Scientist: What surface of the target does this binder cover?

Colleague: The target is a eukaryotic protein containing a pyrroline-5-carboxylate reductase catalytic N-terminal domain. The 65-residue minibinder lies along a largely hydrophobic strand and covers the neighboring helices and loops. The structures and every effect on binding are a computer model's best guesses, not measurements.

Scientist: Here is the target sequence: MSVADAIKNTDVIIVAVPSVHDDAGIKTVADSLLGPNAAGKVIIDTTNPLNSYPNLEVRWREGTSAGEVLAAALPNSVVYKAFNTVGVEHMSHPDGSLITGQQLSMLFCGGPERLEEVEEVISAVGFDPAYVGPIRYARNLEAMAELWLHLGVPGAGTAHKWGRNFHFQALRKPPQ

And the starting binder: MNRLEIVLYQVVEGFIIIYARPPRSRRREVIVMPADPRSVAYAIGLGLIPEELREELERAARRAR

In silico complex, binder last:
């Protein structure tokens, strides 16, 4: 059985690949993992292109991002970035969370084609989907993941430490 | 309360493919990772895969070599 056969009847592919630090690494993910079988699918990039502990910094060339490079490498797919700004504790137990009466926000970007399919996945995981815009905003989500790590992980960077029990929540009024 | 249901997994061509679905949805989803212990640890660290599957997936990754 090939990867092609295994995924041919799927609509959404969540890519769980360890950090990749350059265009060549992203292209390898695009070519080796997915190849032409990504055509017509929604791809959810979960990656954070971080250098090693204790720096844990986004190391990408200015003016782009890992998400944007992946999207460019998969021109026949619809690429989103999601699940990258939330600690594992809250990813695993979103309903045992910091707040009552609302779901934790999941900021995500990409598309905008097939947005509702991605919102369905995010809702099913237990988060409130908070769409921020096209894949250009992957650079901002990757930077937010760095900030999360620097606030939460002992010894990471030079940020003031909050511990791991926090979340970046988007409080918004519904459109009129 | 609503979570992705893990249906099964396969090891295919050096990758682990985890089949999942949202409750009450006809869409089929996969979580895809390279079949090696570091990639499994990363994928578990996302929080989308139950921790109790870690040891089984790590064994599957080692057997795929």
């Amino acid at each position: 059985m090939s990867v092609a056969d295994a995924i041919k009847n799927t609509d959404v592919i969540i890519v769980a690949v360890p950090s990749v630090h350059d265009d060549a690494g992203i292209k390898t993910v695009a070519d080796s993992l997915l190849g032409p079988n990504a055509a017509g699918k929604v791809i959810i990039d979960t990656t954070n292109p971080l250098n090693s502990y204790p720096n844990l910094e986004v190391r990408w060339r200015e003016g782009t991002s890992a998400g944007e490079v992946l999207a460019a490498a998969l021109p026949n797919s619809v690429v989103y970035k999601a699940f990258n700004t939330v600690g594992v504790e809250h990813m695993s137990h979103p309903d045992g969370s910091l707040i009552t009466g609302q779901q934790l926000s999941m900021l995500f970007c990409g598309g905008p084609e097939r947005l509702e399919e991605v919102e369905e996945v995010i809702s099913a995981v237990g988060f409130d989907p908070a769409y921020v815009g096209p894949i250009r905003y992957a650079r901002n989500l990757e930077a937010m993941a760095e900030l999360w790590l620097h606030l939460g992980v002992p010894g990471a960077g030079t940020a003031h430490k909050w511990g791991r029990n926090f979340h970046f929540q988007a409080l918004r009024k519904p459109p009129q | 309360m609503n979570r992705l249901e893990i249906v099964l997994y396969q090891v295919v061509e050096g990758f682990i493919i985890i089949y999942a679905r949202p409750p009450r949805s006809r869409r089929r989803e996969v979580i895809v990772m390279p079949a090696d212990p570091r990639s499994v640890a990363y994928a578990i660290g996302l929080g989308l895969i139950p921790e109790e599957l870690r040891e089984e997936l790590e064994r599957a990754a080692r057997r795929a070599r």

What happens with Glu13 to Trp and Phe15 to Ala in the binder?

Colleague: Glu13 touches the target's Ser2 and Val3, hydrogen bonding to the Val3 backbone, and Phe15 rests on target Ser32. Predicted binding is reduced. Trp13 keeps only the Ser2 contact, and Ala15 hardly reaches the target. Either the lost bond or the missing ring could be responsible.

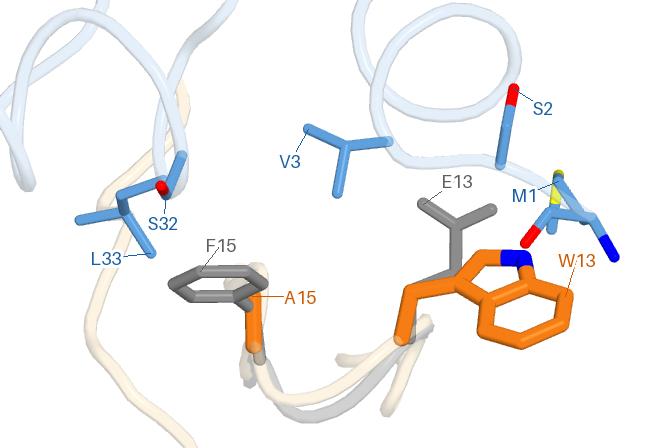
Glu13 to Trp and Phe15 to Ala near target Ser2, Val3, Ser32 and Leu33, with old side chains gray, new ones orange and target residues blue. Dashes in these pictures mark polar contacts in a single prediction; some don't hold up in repeat predictions, and the text doesn't count them.

Scientist: How about Ile31 to Met with Arg38 to Ile?

Colleague: Ile31, in the binder's third strand, sits against target Ile14, while Arg38 grazes target Pro18. Predicted binding is sharply reduced. Met31 reaches both Ile14 and Ala16 of the target, and Ile38 makes no lasting contact. The contacts don't explain so large a drop.

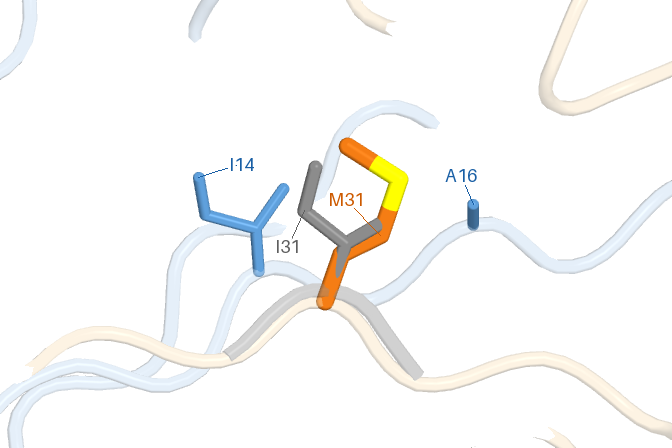
Ile31 to Met beside target Ile14 and Ala16.

Scientist: And changing Arg27, Val30 and Val32 all to Tyr?

Colleague: Arg27, in a loop, forms salt bridges with target Glu117 and Glu120. The valines pair their backbones with the target's strand, and both side chains touch its Ile13. Here predicted binding is greatly reduced, and the binder has no reliable placement. The rings may be too bulky for such closely paired strands.

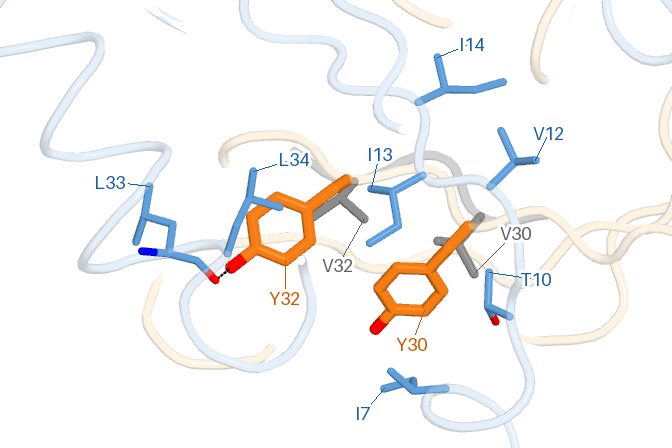
Val30 to Tyr and Val32 to Tyr near target Thr10, Val12, Ile13, Ile14 and Leu33.

Scientist: What about Pro23 to Leu and Glu29 to Asp?

Colleague: Pro23 only brushes target Ala124, and Glu29 lies against target Val12 and Val121. Predicted binding is essentially unchanged, so the starting design remains the current lead. Leu23 has no stable contact, and the shorter Asp29 keeps only Val12. Reaching Val121 from here seems dispensable.

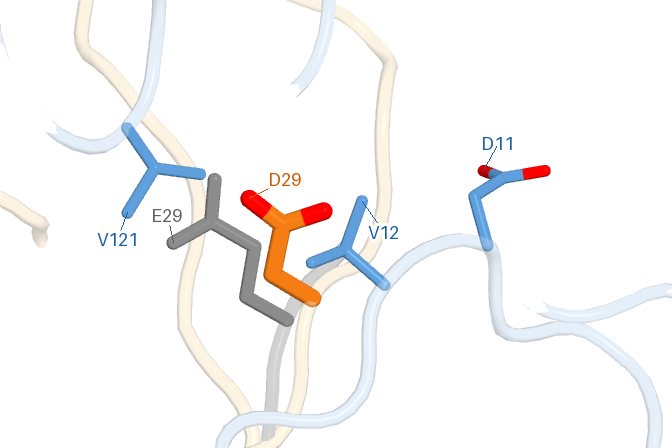
Glu29 to Asp near target Asp11, Val12 and Val121.

Scientist: Suppose we change Val32 to Asp and Leu46 to Phe.

Colleague: Val32 nestles against target Ile13 and Leu33, and Leu46, on the binder's helix, meets target Ala16 and Thr46. The pair leaves predicted binding much reduced, with no dependable bound arrangement. Burying a charge among hydrophobic side chains is a likely cost, though Phe46 may also crowd the interface.

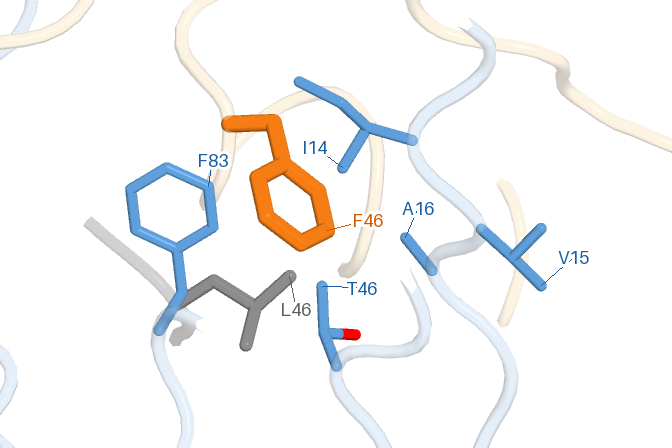
Leu46 to Phe, overlaid on the earlier design's pose, near target Ile14, Ala16, Thr46 and Phe83.

Scientist: What does Arg27 to Tyr do alongside Pro34 to Phe?

Colleague: Arg27 has its two salt bridges, and Pro34, in the third strand, skims target Ala16 and Val17. Predicted binding is strongly reduced. Tyr27 still touches target Glu117 and Glu120 but cannot offset their charge, which may account for part of the loss. Phe34 settles against Ala16.

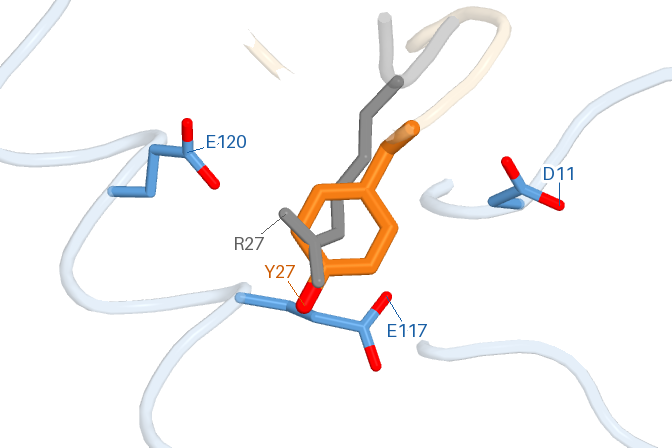
Arg27 to Tyr among target Asp11, Glu117 and Glu120.

Scientist: And Ile17 to Phe with Pro34 to Met?

Colleague: Ile17, in the second strand, contacts Val3 and Ile7 of the target's first helix, while Pro34 makes only that glancing contact. This variant has reduced predicted binding. Phe17 adds target Ala6 and Met34 stays marginal, but binder Arg27 loses target Glu117. The larger residues may disturb the fit elsewhere.

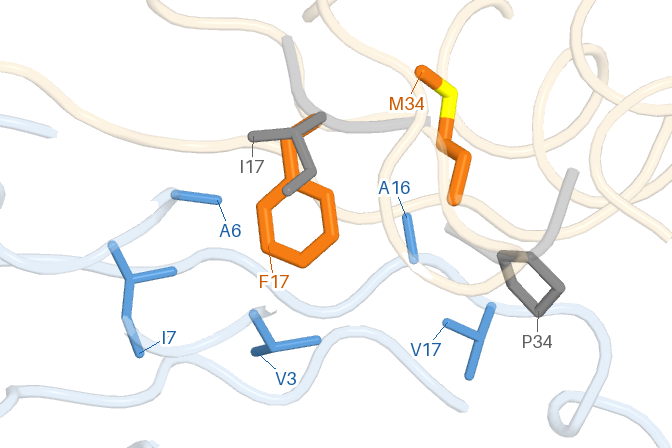
Ile17 to Phe and Pro34 to Met near target Val3, Ala6, Ile7, Ala16 and Val17.

Scientist: What about Ile17 to Ser and Tyr19 to Gln?

Colleague: Beside Ile17 on that same target helix, Tyr19 covers Ala6 and hydrogen bonds to its backbone. Predicted binding is reduced by a wide margin. Both new residues merely graze Ala6, so these smaller, polar side chains probably leave the helix's hydrophobic face poorly covered.

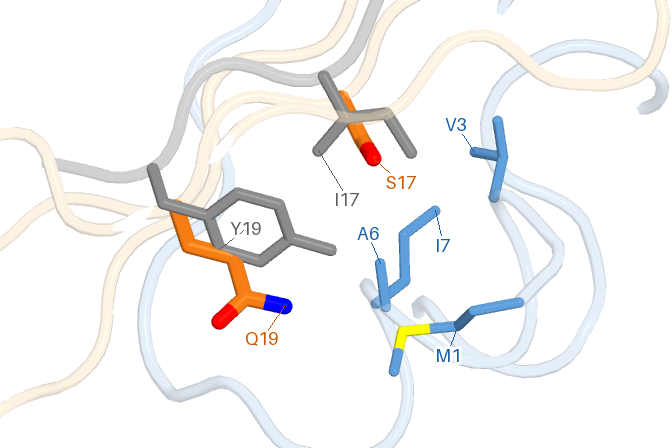
Ile17 to Ser and Tyr19 to Gln near target Met1, Val3, Ala6 and Ile7.

Scientist: How does Phe15 to Ser fare with Gly45 to Ile?

Colleague: Phe15 leans on target Ser32, and Gly45, in the binder's helix, is just within reach of target Val88. Predicted binding is reduced. Ser15 scarcely meets the target, Ile45 gains nothing, and other helix residues lose contacts. As with alanine, position 15 may be too small, though neither mutation appears alone.

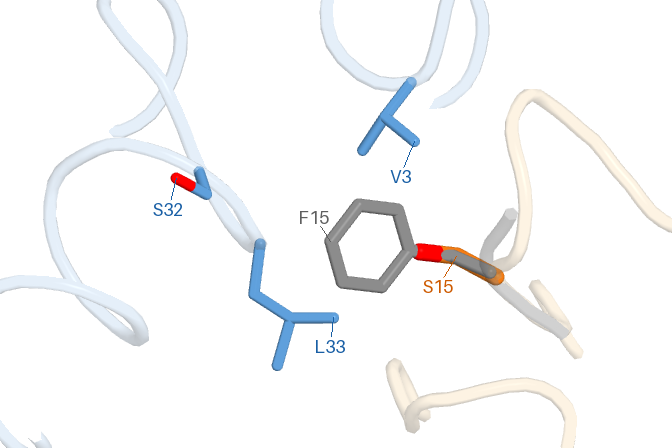
Phe15 to Ser near target Val3, Ser32 and Leu33.

Scientist: What about Phe15 to Tyr, Glu29 to Asn and Val32 to Ile?

Colleague: In the target, Phe15 touches Ser32, Glu29 touches Val12 and Val121, and Val32 touches Ile13 and Leu33. Predicted binding is improved, and this variant becomes the current lead. Tyr15 now lies on target Val3 and Leu33, Asn29 keeps Val12, and Ile32 adds Ile7 while preserving the strand pairing. Fuller hydrophobic packing is a plausible reason, but no single mutation can be credited.

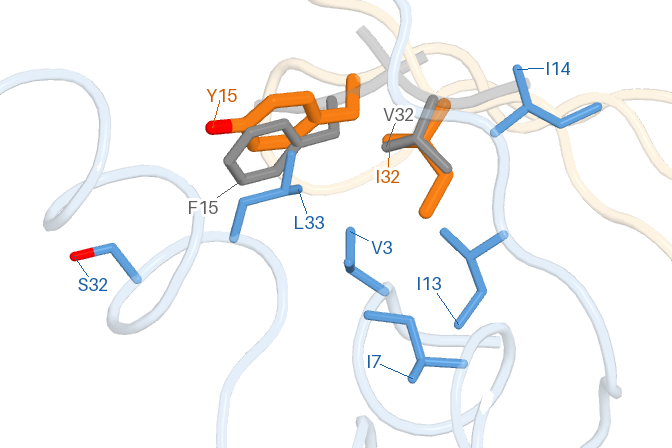
Val32 to Ile and Phe15 to Tyr near target Val3, Ile7, Ile13, Ser32 and Leu33.

Scientist: From there, what of Tyr15 to Trp, Ser39 to Asp and Leu48 to Tyr?

Colleague: Tyr15 has those two hydrophobic partners, Ser39 meets target Pro18, and the loop residue Leu48 sits on target Ile14 and Phe83. Predicted binding is heavily reduced. All those contacts persist, with Trp15 adding target Val17 and Tyr48 adding target Thr46, while several others disappear. Excess bulk or the new charge beside Pro18 could be the cause.

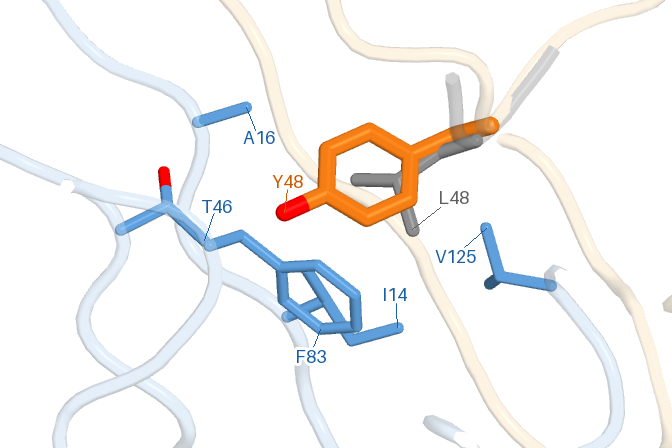
Leu48 to Tyr near target Ile14, Ala16, Thr46 and Phe83.

Scientist: And Arg3 to Ile, Arg27 to Lys and Met33 to Gln?

Colleague: Arg3 makes a backbone hydrogen bond with target Ala124, Arg27 now forms salt bridges with target Asp11 and Glu117, and Met33 touches target Ala16. The result is greatly reduced predicted binding. Ile3 and Gln33 keep their predecessors' contacts, but Lys27 loses both bridges. Positive charge alone may not replace arginine's broad, branched tip, though a polar Gln33 could also hurt.

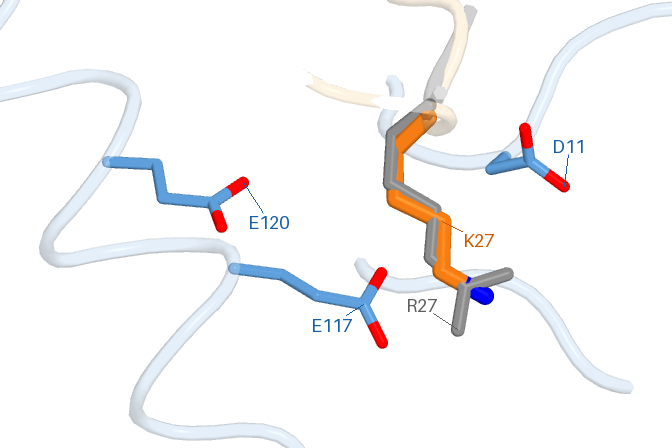
Arg27 to Lys near target Asp11, Glu117 and Glu120.

Scientist: What happens with Leu4 to Glu, Gln10 to Thr and Tyr19 to Arg?

Colleague: Leu4 rests on target Ala124, Gln10 hydrogen bonds to the backbone of target Met1, and Tyr19 spans the target's Met1, Ala6 and Thr10. Predicted binding is steeply reduced. Glu4 has no consistent contact, and Thr10 and Arg19 of the binder make only faint ones. Losing the hydrogen bond and both nonpolar contact sites probably adds up.

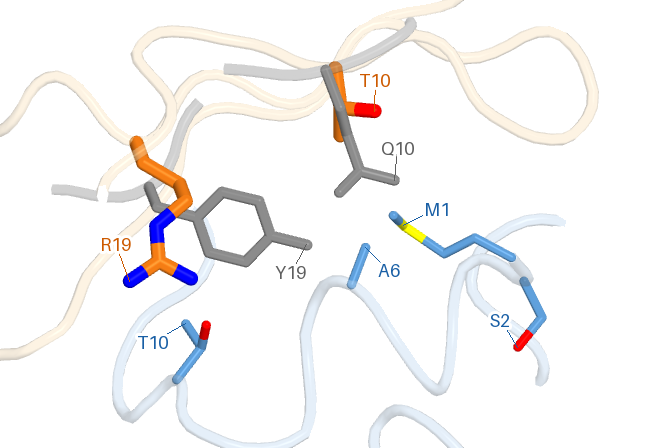
Tyr19 to Arg and Gln10 to Thr near target Met1, Ser2, Ala6 and Thr10.

Scientist: How about changing both Arg27 and Pro34 to Leu?

Colleague: Arg27 bridges target Asp11 and Glu117, and in the current lead Pro34 lies against target Val17. Predicted binding is reduced. Leu27 touches target Val12 and Glu117 without salt bridges, and Leu34 moves to target Ala16. The binder shifts, and its Tyr15 and Ile17 leave target Val3, suggesting that one or both original residues help position it.

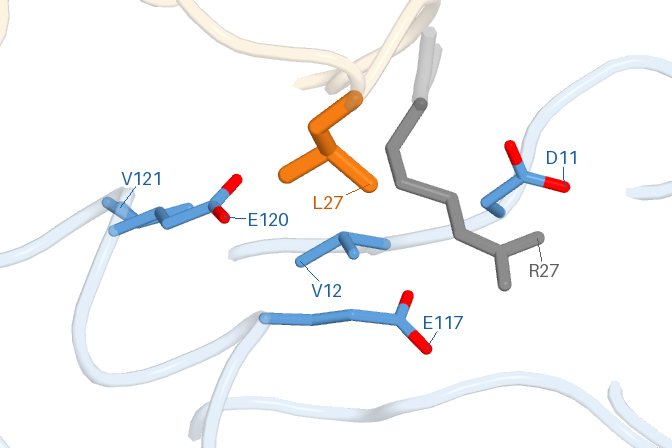
Arg27 to Leu near target Asp11, Val12, Glu117 and Glu120.

Scientist: What about Pro22 to Val with Tyr42 to Arg?

Colleague: Pro22, in a loop, touches target Glu120 and Val121. Tyr42, on the helix, covers target Ala16, Val17 and Pro18 and hydrogen bonds with target Thr46. Predicted binding is improved, making this variant the current lead. Val22 and binder Asn2 both gain target Ala124, while Arg42 hardly contacts anything. Better packing around Ala124 may help, but the contacts don't explain why losing the tyrosine is tolerated.

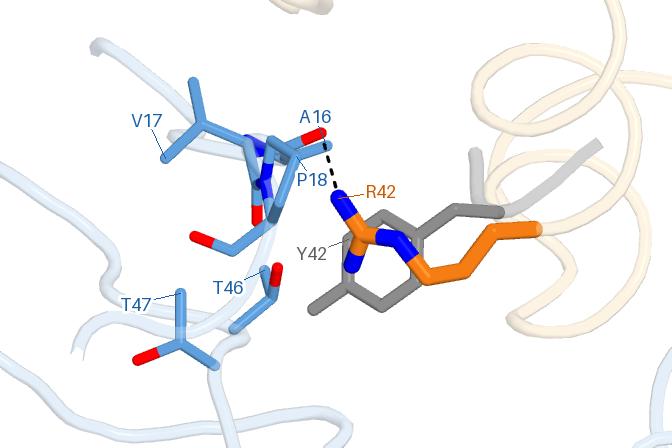
Tyr42 to Arg near target Ala16, Val17, Pro18 and Thr46.

Scientist: And Arg3 to Trp, Tyr9 to Phe and Val11 to Thr?

Colleague: Arg3 has its backbone bond to target Ala124, whereas Tyr9 and Val11, in the first strand, make no regular target contact. Predicted binding stays about the same, and the current lead stands. Trp3 keeps the bond, which needs no particular side chain, and Phe9 and Thr11 remain off the interface.

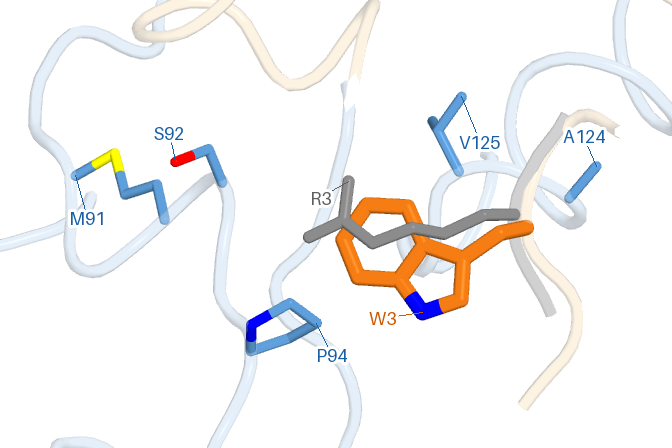
Arg3 to Trp near target Met91, Ser92, Ala124 and Val125.

Scientist: What about just Tyr9 to Phe and Val11 to Thr?

Colleague: Neither original residue engages the target. Predicted binding is reduced. The replacements make no stable contacts either, and binder Asn2 loses target Ala124, perhaps through a subtle change in the binder's fold. The comparison suggests that Trp3 offsets this pair's cost, though its contacts don't show how.

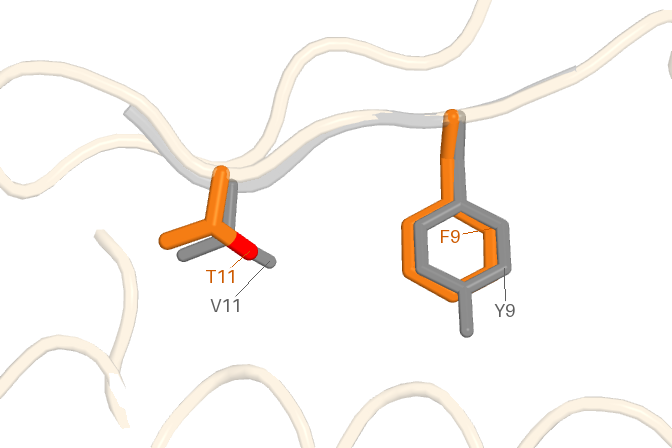
Tyr9 to Phe and Val11 to Thr, with no target residue near enough to draw.

Scientist: Which design is best overall?

Colleague: The one carrying Phe15 to Tyr, Pro22 to Val, Glu29 to Asn, Val32 to Ile and Tyr42 to Arg. Its predicted binding is greatly improved over the start, and its interface is modelled with confidence.

Its sequence is: MNRLEIVLYQVVEGYIIIYARVPRSRRRNVIIMPADPRSVARAIGLGLIPEELREELERAARRAR

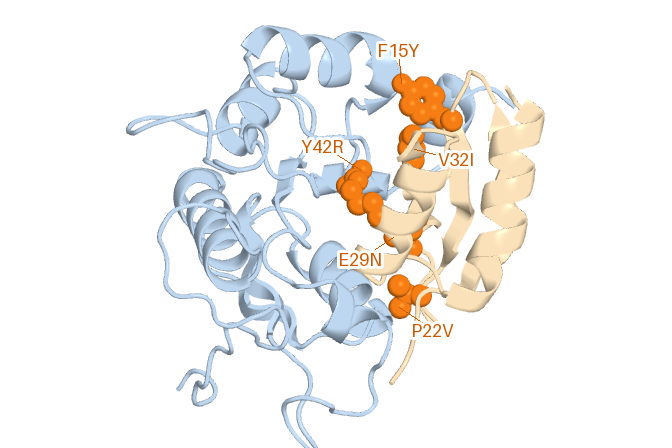
The final complex, with the target pale blue, the binder pale orange and side chains that differ from the start as orange spheres.

Scientist: So what does this target want from a binder?

Colleague: The predictions favor a strand whose backbone pairs with the target from Asp11 to Ala16, with branched hydrophobic side chains at binder positions 30 to 32. They favor the binder's Tyr15, Ile17 and Tyr19 over the target's first helix, and its Gln10 bonding to target Met1. On the other side, binder Leu4 and Val22 cover target Ala124, binder Leu48 meets target Ile14 and Phe83, and binder Arg27 faces target Asp11 and Glu117. Binder position 29 accepts shorter polar residues, and position 42 need not be aromatic.

Because the mutations come in groups, the cautions are inferences. The predictions argue against rings at binder positions 30 and 32, a charge at 32, small residues at 15 or 17, and replacing the binder's Tyr19, Arg27 or Pro34. They also discourage adding bulk simply to touch more of the target, since several variants gain local contacts while predicted binding is reduced.